Fitting a nanobody to a methyltransferase surface

A surface that mixes charged and greasy side chains poses an awkward problem: a binder has to cover the hydrophobic patches without burying charges that have no partner. This site on a class I SAM-dependent methyltransferase from Exiguobacterium is such a surface, spread over helices, strands and loops. All structures and outcomes here were computed rather than measured, so every effect on binding is a prediction.

The target sequence: MHEQVTKKAARLDSLQRMPAEEVLSYLSLAPDDHVLDLGAGTGYLSLPLAPLVTRVFAADHDQSILDYLETKALKLGLTNVSPLLADFRKLPLANGTIDKTVASISLHEVSPLHDALTEIYRTLKPGGRFLCLELEKQATARGPRVTANEMEQSMRASGFNILEIVHPDSTIANQPVYIIIAKKEA

The starting nanobody: QVQLVESGGGLVQAGGSLRLSCAASGRTFNIRRMGWFRQAPGKERDIVAAILFSSGTTYYADSVKGRFTISRDNAKNTVYLQMNSLKPEDTAVYYCNAPGPPTRDDGDYESWGQGTQVTVSS

Here is the predicted structure of the unmutated complex.
Amino acid sequence: MHEQVTKKAARLDSLQRMPAEEVLSYLSLAPDDHVLDLGAGTGYLSLPLAPLVTRVFAADHDQSILDYLETKALKLGLTNVSPLLADFRKLPLANGTIDKTVASISLHEVSPLHDALTEIYRTLKPGGRFLCLELEKQATARGPRVTANEMEQSMRASGFNILEIVHPDSTIANQPVYIIIAKKEA
Amino acid sequence: QVQLVESGGGLVQAGGSLRLSCAASGRTFNIRRMGWFRQAPGKERDIVAAILFSSGTTYYADSVKGRFTISRDNAKNTVYLQMNSLKPEDTAVYYCNAPGPPTRDDGDYESWGQGTQVTVSS
């Protein structure tokens, strides 16, 4: 594995994160679900998801990170994690095939955000759910952030109904986060 | 879809060697990796080795490290498993595996071969 990729993977694996089970508890996962993890990284949500559902599509734009994730899944005996090299604005997935989508600390990097939200909406089945987890916007924050209000408005404009907006006590990178749970109507 | 055909199994004495082959045919243009699994009688199918096509990265189960080598022929969509220093506990049906297409069409996200028997006598 290339040295630069190893350093990135190590940084991602060492990042302080709230327990994945706390995040996933908002989704009402079912054993028959097909789940899309948008911005899968080194598997923060993809790896805990895999034993709970039929299939996880682990999407990322970085092939080297997807290779790292796949070797972690194989070491854990998980064969139902499907790495998916993708631009989030044009997913290689058919309409209405995904039961649940999660995006953890990944949508703030997409420009324009609307294109990614349109693809999430398109790929979800009617009645499917989408969980968005992002860092709160803070005055001292590095890089672009999307506030919970901005994200909510963008999701509604893309056709989602908002089910819940949560500001948990738990953190990622020792920073506050928000979680939005949304639904594609039947 | 993708068809996988294993070959090269057989009976061999402990300490011996075998070389398994897995040829992929059909819709092969998006194969991301190929792997070898094995299933002994009464046991679950376990990972043995895998190779990722993007980088050539390899993975080996602890029980076979240093004895088995996975490799590929990029031009032919074929992977090989060179098995050296074979032990009776390596006796199993060996299966080749590749992920299915990246899109969800009919629910079949993996392809498996029919298997090839490897028997290691003491």

Numbering runs sequentially along each chain, not by an antibody scheme. Every mutation was in the nanobody, whose binding loops are CDR1, CDR2 and CDR3. Each variant was compared with the parent sequence, meaning the best design so far.

The first variant put alanine in place of Leu52, glycine in place of Ser54 and tyrosine in place of Thr103. In CDR2, Leu52 had rested against target Asp67 and Glu70, and Ser54 had hydrogen-bonded to that aspartate. In CDR3, Thr103 had grazed target Pro92 and Leu93. Basically, the trio pushed predicted binding far downward. No reliable pose emerged, perhaps because the trimmed CDR2 lost its hold on the target's helix.

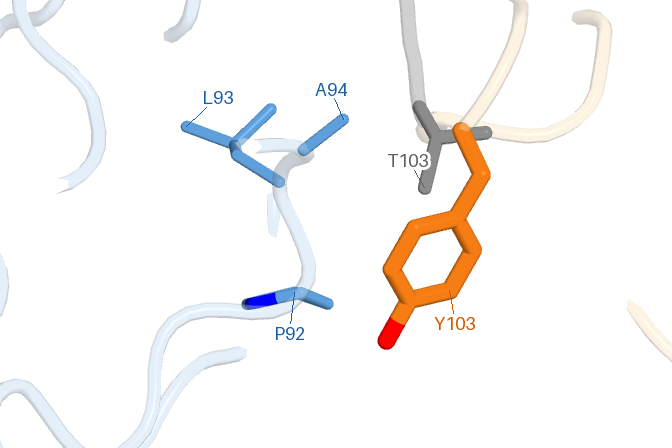
Tyrosine in place of Thr103 near target Pro92, Leu93 and Ala94, with the old side chain gray, the new orange and target residues blue. In every panel, a dashed line is a polar contact in that particular model; the discussion ignores those that don't recur across predictions.

Next came asparagine in place of Arg32, arginine in place of Gly100 and valine in place of Tyr109. CDR1's Arg32 had formed salt bridges with target Asp67 and Glu70. In CDR3, Gly100 had lacked a partner, while Tyr109 had lain against target His34, Arg55 and Phe57. Here the mutations raised predicted binding, giving a new parent sequence. The pose shifted, and binder Asp108 paired with target Arg55 and met Phe57, possibly offsetting the lost contacts.

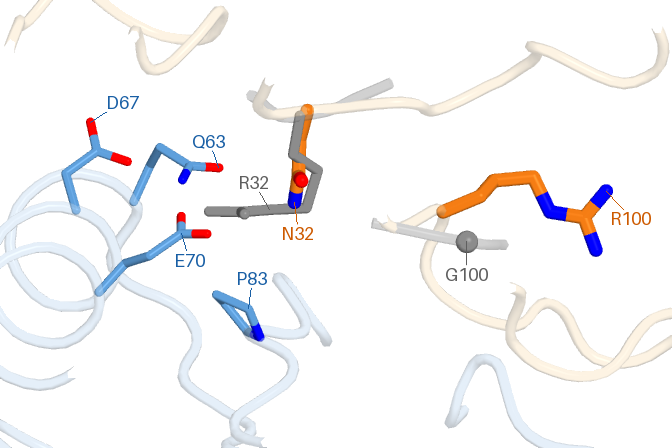
Asparagine in place of Arg32 and arginine in place of Gly100, with target Gln63, Asp67, Glu70 and Pro83.

CDR3 then took leucine in place of Pro102, threonine in place of Asp108 and tryptophan in place of Glu110. The proline had nestled against target Phe57, Leu84 and Leu93, and both acids had paired with target Arg55. It seemed from the model that this variant bound far less strongly than the parent. It found no convincing placement, plausibly because both salt bridges were gone.

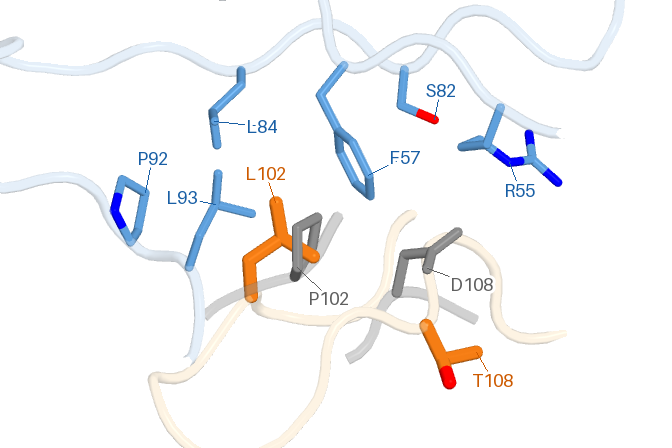
Leucine in place of Pro102 and threonine in place of Asp108, with target Arg55, Phe57, Leu84 and Leu93.

Another variant combined alanine in place of Leu52 with leucine in place of both Pro101 and Glu110. Leu52 had touched the target's helix, Pro101 had brushed target Pro83 and Leu84, and Glu110 had paired with target Arg55. In summary, the direction of predicted binding was steeply downward. The pose was uncertain, perhaps because two separate footholds changed together.

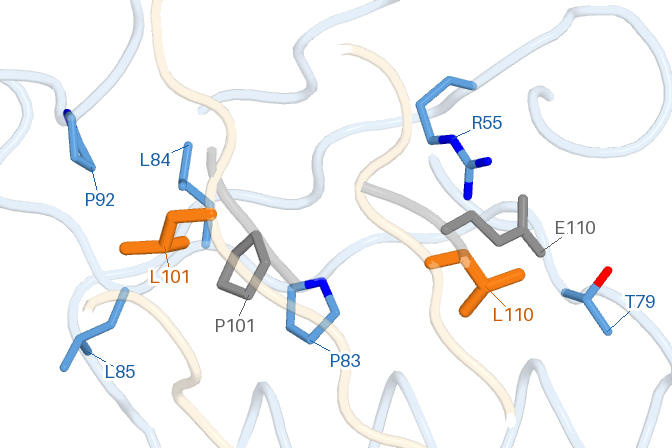
Leucine in place of Pro101 and Glu110, with target Arg55, Thr79, Pro83 and Leu84.

Threonine in place of Met34 altered a CDR1 residue without a lasting target contact. The short version: much worse predicted binding, with no dependable pose. This position usually points into a nanobody's core, so the effect may have come through loop support.

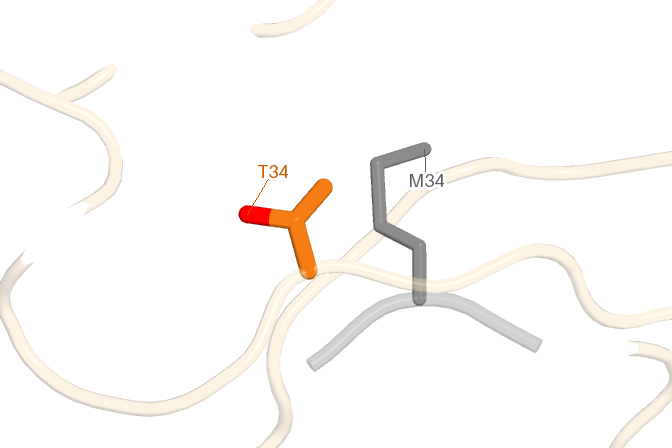
Threonine in place of Met34, with no target residue close enough to draw.

Leucine in place of Pro99 changed a CDR3 residue that also lacked a regular partner. Basically, it pushed predicted binding upward and was kept. The leucine lightly touched target Arg55, Glu70 and Val81 through Pro83, while binder Arg33 and Ile47 gained contacts with target Thr79. It may have filled a shallow gap or relaxed the backbone.

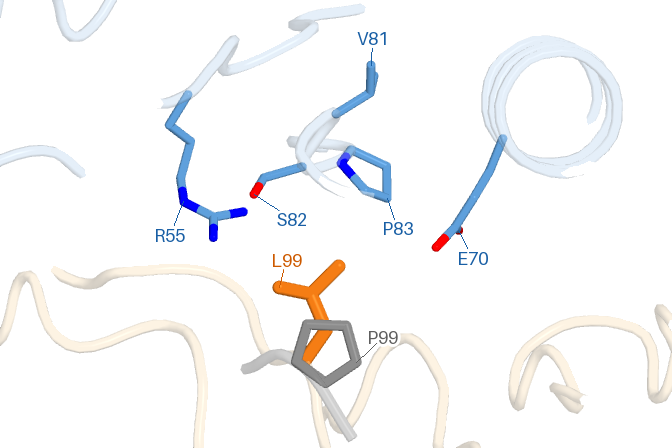
Leucine in place of Pro99, with target Arg55, Glu70, Val81, Ser82 and Pro83.

Threonine in place of Met34, still away from the target, was then tried on this new parent. Here it lowered predicted binding. Binder Leu52, Ser54 and Tyr59 each lost a helix contact, suggesting an indirect effect on CDR2.

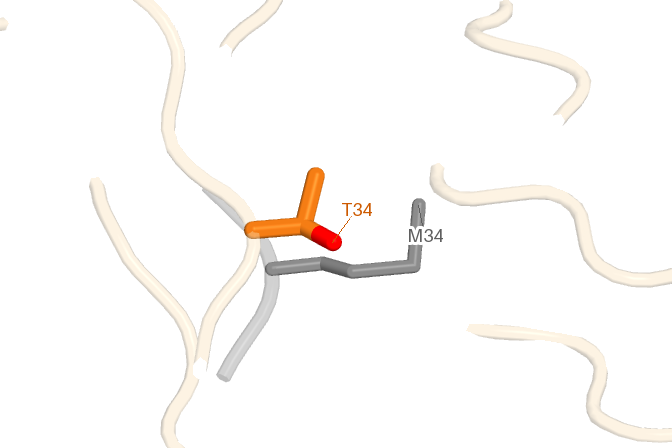
Threonine in place of Met34, with no target residue within drawing range.

The next variant had leucine in place of Tyr59, tryptophan in place of Pro102 and glutamine in place of Glu110. CDR2's Tyr59 had hydrogen-bonded to the backbone of target Leu74, Pro102 had covered target Phe57, Leu84 and Leu93, and Glu110 had paired with target Arg55. It seemed from the model that this variant bound less strongly than the parent. The hydrogen bond and salt bridge vanished, and tryptophan retained only target Leu93, losses that probably added up.

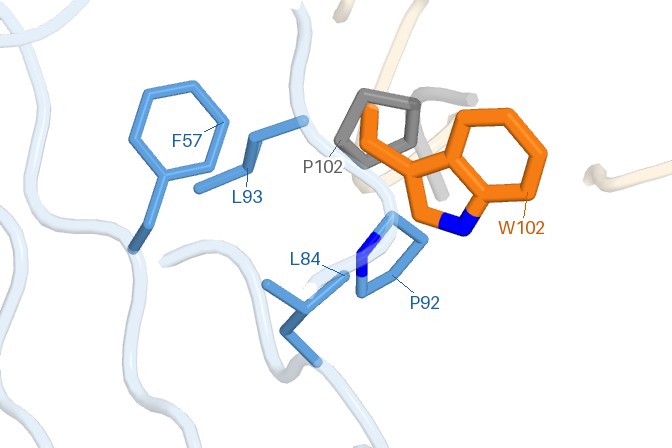
Tryptophan in place of Pro102, with target Phe57, Leu84, Pro92 and Leu93.

Threonine in place of Met34 returned alongside leucine in place of Arg100 and asparagine in place of Pro101. Only the proline had touched the target, faintly, at Leu84. In summary, predicted binding went upward, and all three mutations were carried forward. Asn101 grazed target Pro83, and binder Arg33 regained target Leu74, but other contacts disappeared. The contacts did not explain the gain, and threonine's cost may have been masked or context-dependent.

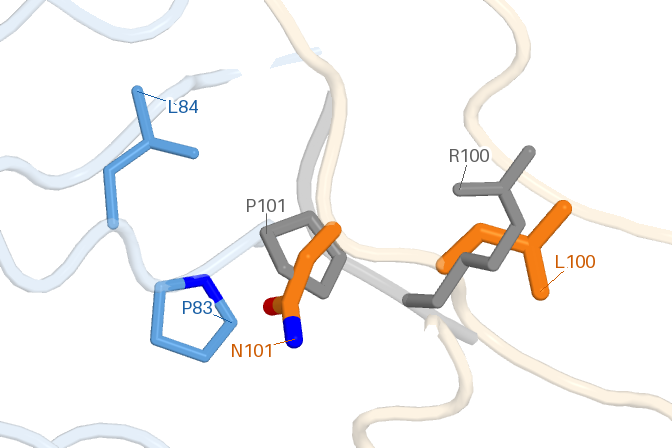
Asparagine in place of Pro101 and leucine in place of Arg100, with target Pro83 and Leu84.

Then came phenylalanine in place of Leu52, arginine in place of Tyr59 and glycine in place of Pro102. Leu52 and Tyr59 had lined the target's helix, and the proline had met target Leu84 and Leu93. The short version: much worse predicted binding, without a trustworthy pose. Arginine may have repelled target Lys75, while glycine offered nothing to pack with.

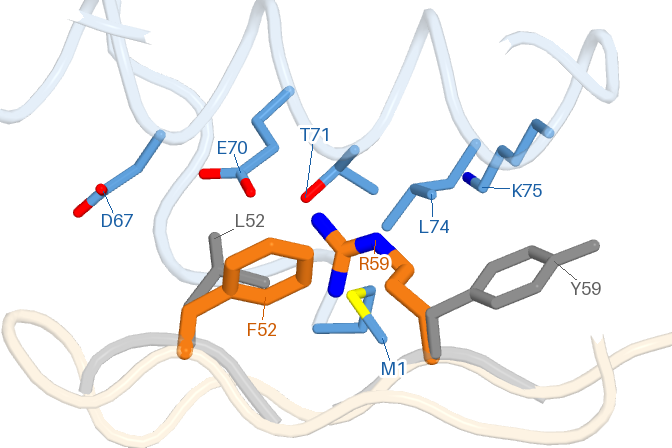
Phenylalanine in place of Leu52 and arginine in place of Tyr59, laid onto the parent's pose beside target Asp67, Glu70, Leu74 and Lys75.

Asparagine in place of Ser55 lengthened a CDR2 residue that had just reached target Asp67. Basically, it moved predicted binding almost nowhere, and the parent stayed. Asparagine hydrogen-bonded to that aspartate, perhaps only repaying the cost of displacing water.

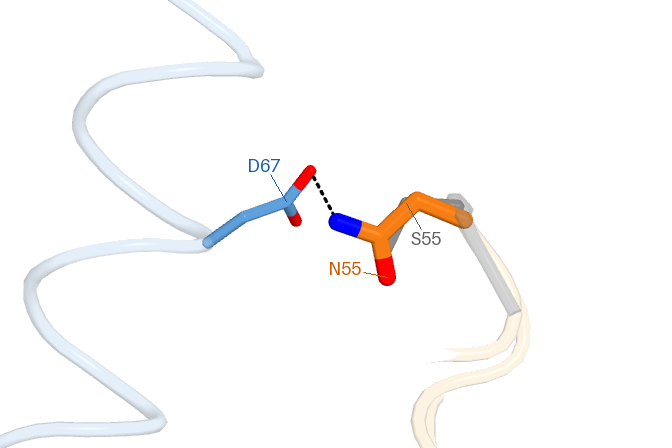
Asparagine in place of Ser55, with target Asp67.

Tyrosine next went in place of Asn101, Pro102 and Arg104. Asn101 had skimmed target Pro83, Pro102 had met target Leu84 and Leu93, and Arg104 had bonded to target Glu119 and the Leu91 backbone. Here the mutations sharply lowered predicted binding. Tyr102 reached target Phe57 and Leu93, and Tyr104 covered target Pro92 through Ala94, apparently a poor exchange for the polar bonds.

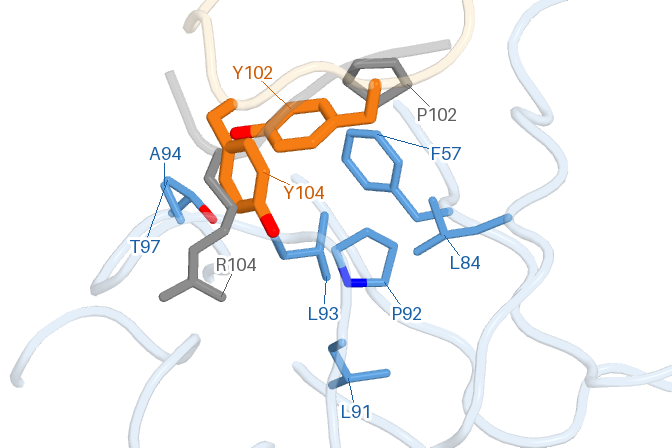
Tyrosine in place of Arg104 and Pro102, with the parent laid onto the new pose near target Phe57, Leu84 and Leu91 through Ala94.

A related variant put phenylalanine in place of Leu52 and Asn101, and tyrosine in place of Arg104, which had touched the target's helix, Pro83 and Glu119, respectively. It seemed from the model to bind far less strongly than the parent. Phe52 kept the helix contacts, but Tyr104 traded polar bonds for packing and binder Ser54 lost its hydrogen bond, which may have outweighed the gains.

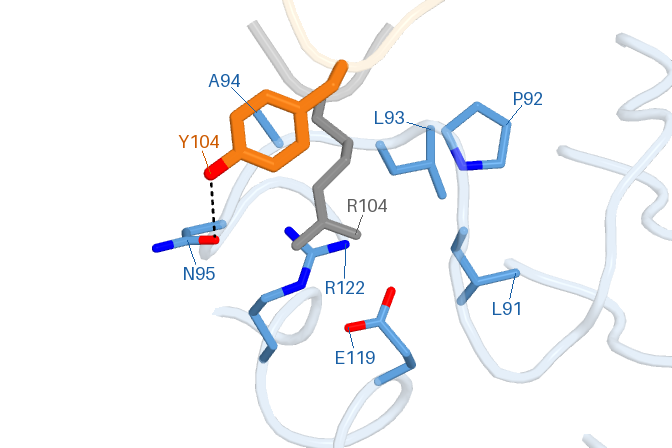
Tyrosine in place of Arg104, with target Leu91, Leu93, Ala94, Glu119 and Arg122.

Another set put tyrosine in place of Arg33, isoleucine in place of Ser55 and valine in place of Leu99. CDR1's Arg33 had paired with target Glu70 and leaned on Leu74, while the others had made glancing contacts. In summary, predicted binding headed far downward. No clear pose formed, with the missing salt bridge one plausible cause.

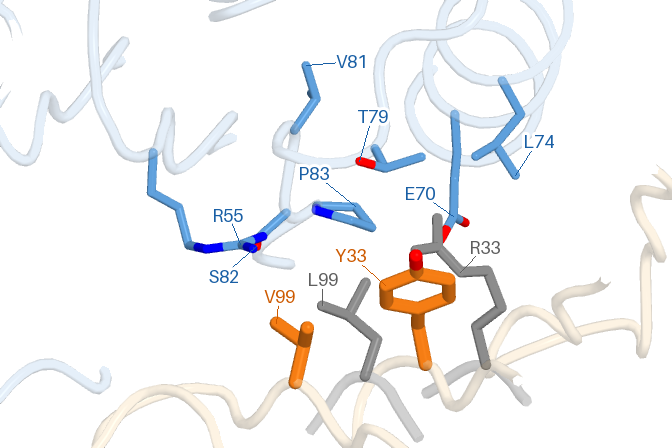
Tyrosine in place of Arg33 and valine in place of Leu99, with target Arg55, Glu70, Leu74 and Pro83.

Valine in place of Arg33, tyrosine in place of Leu52 and leucine in place of Pro102 altered two partners of target Glu70 and one of target Leu84 and Leu93. The short version: far worse expected binding. The placement was unreliable, possibly because all three loops were disturbed.

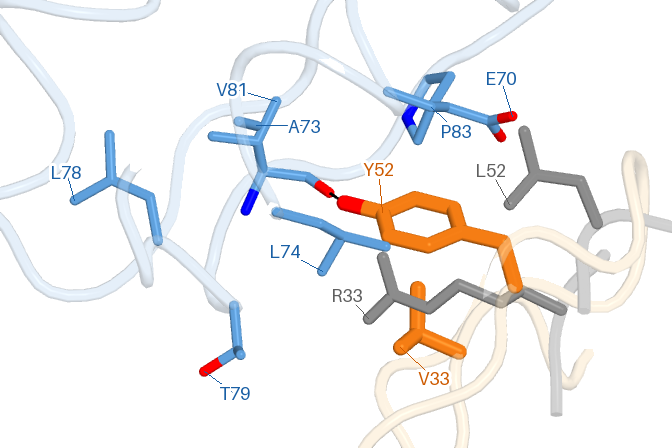
Tyrosine in place of Leu52 and valine in place of Arg33, with target Glu70, Leu74 and Thr79.

Lysine in place of Ser54 came with phenylalanine in place of Leu99 and tryptophan in place of Val109. Ser54 had bonded to target Asp67, Leu99 had brushed several residues, and Val109 had by now settled against target Arg55 and Phe57. Basically, these pushed predicted binding far downward. Both aromatic side chains met target Arg55, but the serine's hydrogen bond was lost, and the added bulk may have fitted poorly.

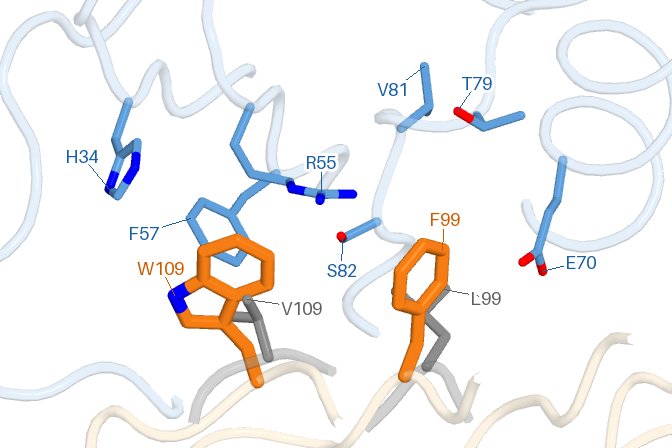
Phenylalanine in place of Leu99 and tryptophan in place of Val109, with target His34, Arg55, Phe57 and Glu70.

The best design overall carried Asn32, Thr34, Leu99, Leu100, Asn101 and Val109. Its interface was confidently modelled, and its predicted binding was far better than at the start.

The final sequence: QVQLVESGGGLVQAGGSLRLSCAASGRTFNINRTGWFRQAPGKERDIVAAILFSSGTTYYADSVKGRFTISRDNAKNTVYLQMNSLKPEDTAVYYCNALLNPTRDDGDVESWGQGTQVTVSS

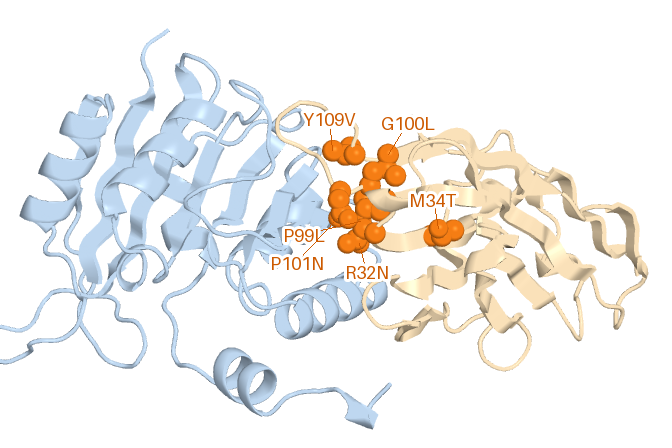
The whole final complex, with the target pale blue, the binder pale orange and side chains that differ from the start as orange spheres.

On the target's helix, the predictions favored binder Arg33 opposite target Glu70, a compact hydrophobic Leu52, and hydrogen bonds from Ser54 to target Asp67 and from Tyr59 to the target Leu74 backbone. Hydrophobic framework residues Phe37 and Ile47 covered target Thr79. In CDR3, the predictions favored Pro102 against target Leu84 and Leu93, Val109 against target Phe57, and complementary charges, with Arg104 facing target Glu119 and Glu110 facing target Arg55. Leucine at binder position 99 was the only gain isolated to one mutation.

Most losses involved several mutations, so individual blame remained uncertain. Still, the predictions argued against giving up the charge pairs at binder positions 33, 104 and 110, replacing Leu52 or Pro102, or adding aromatic bulk at the expense of polar bonds.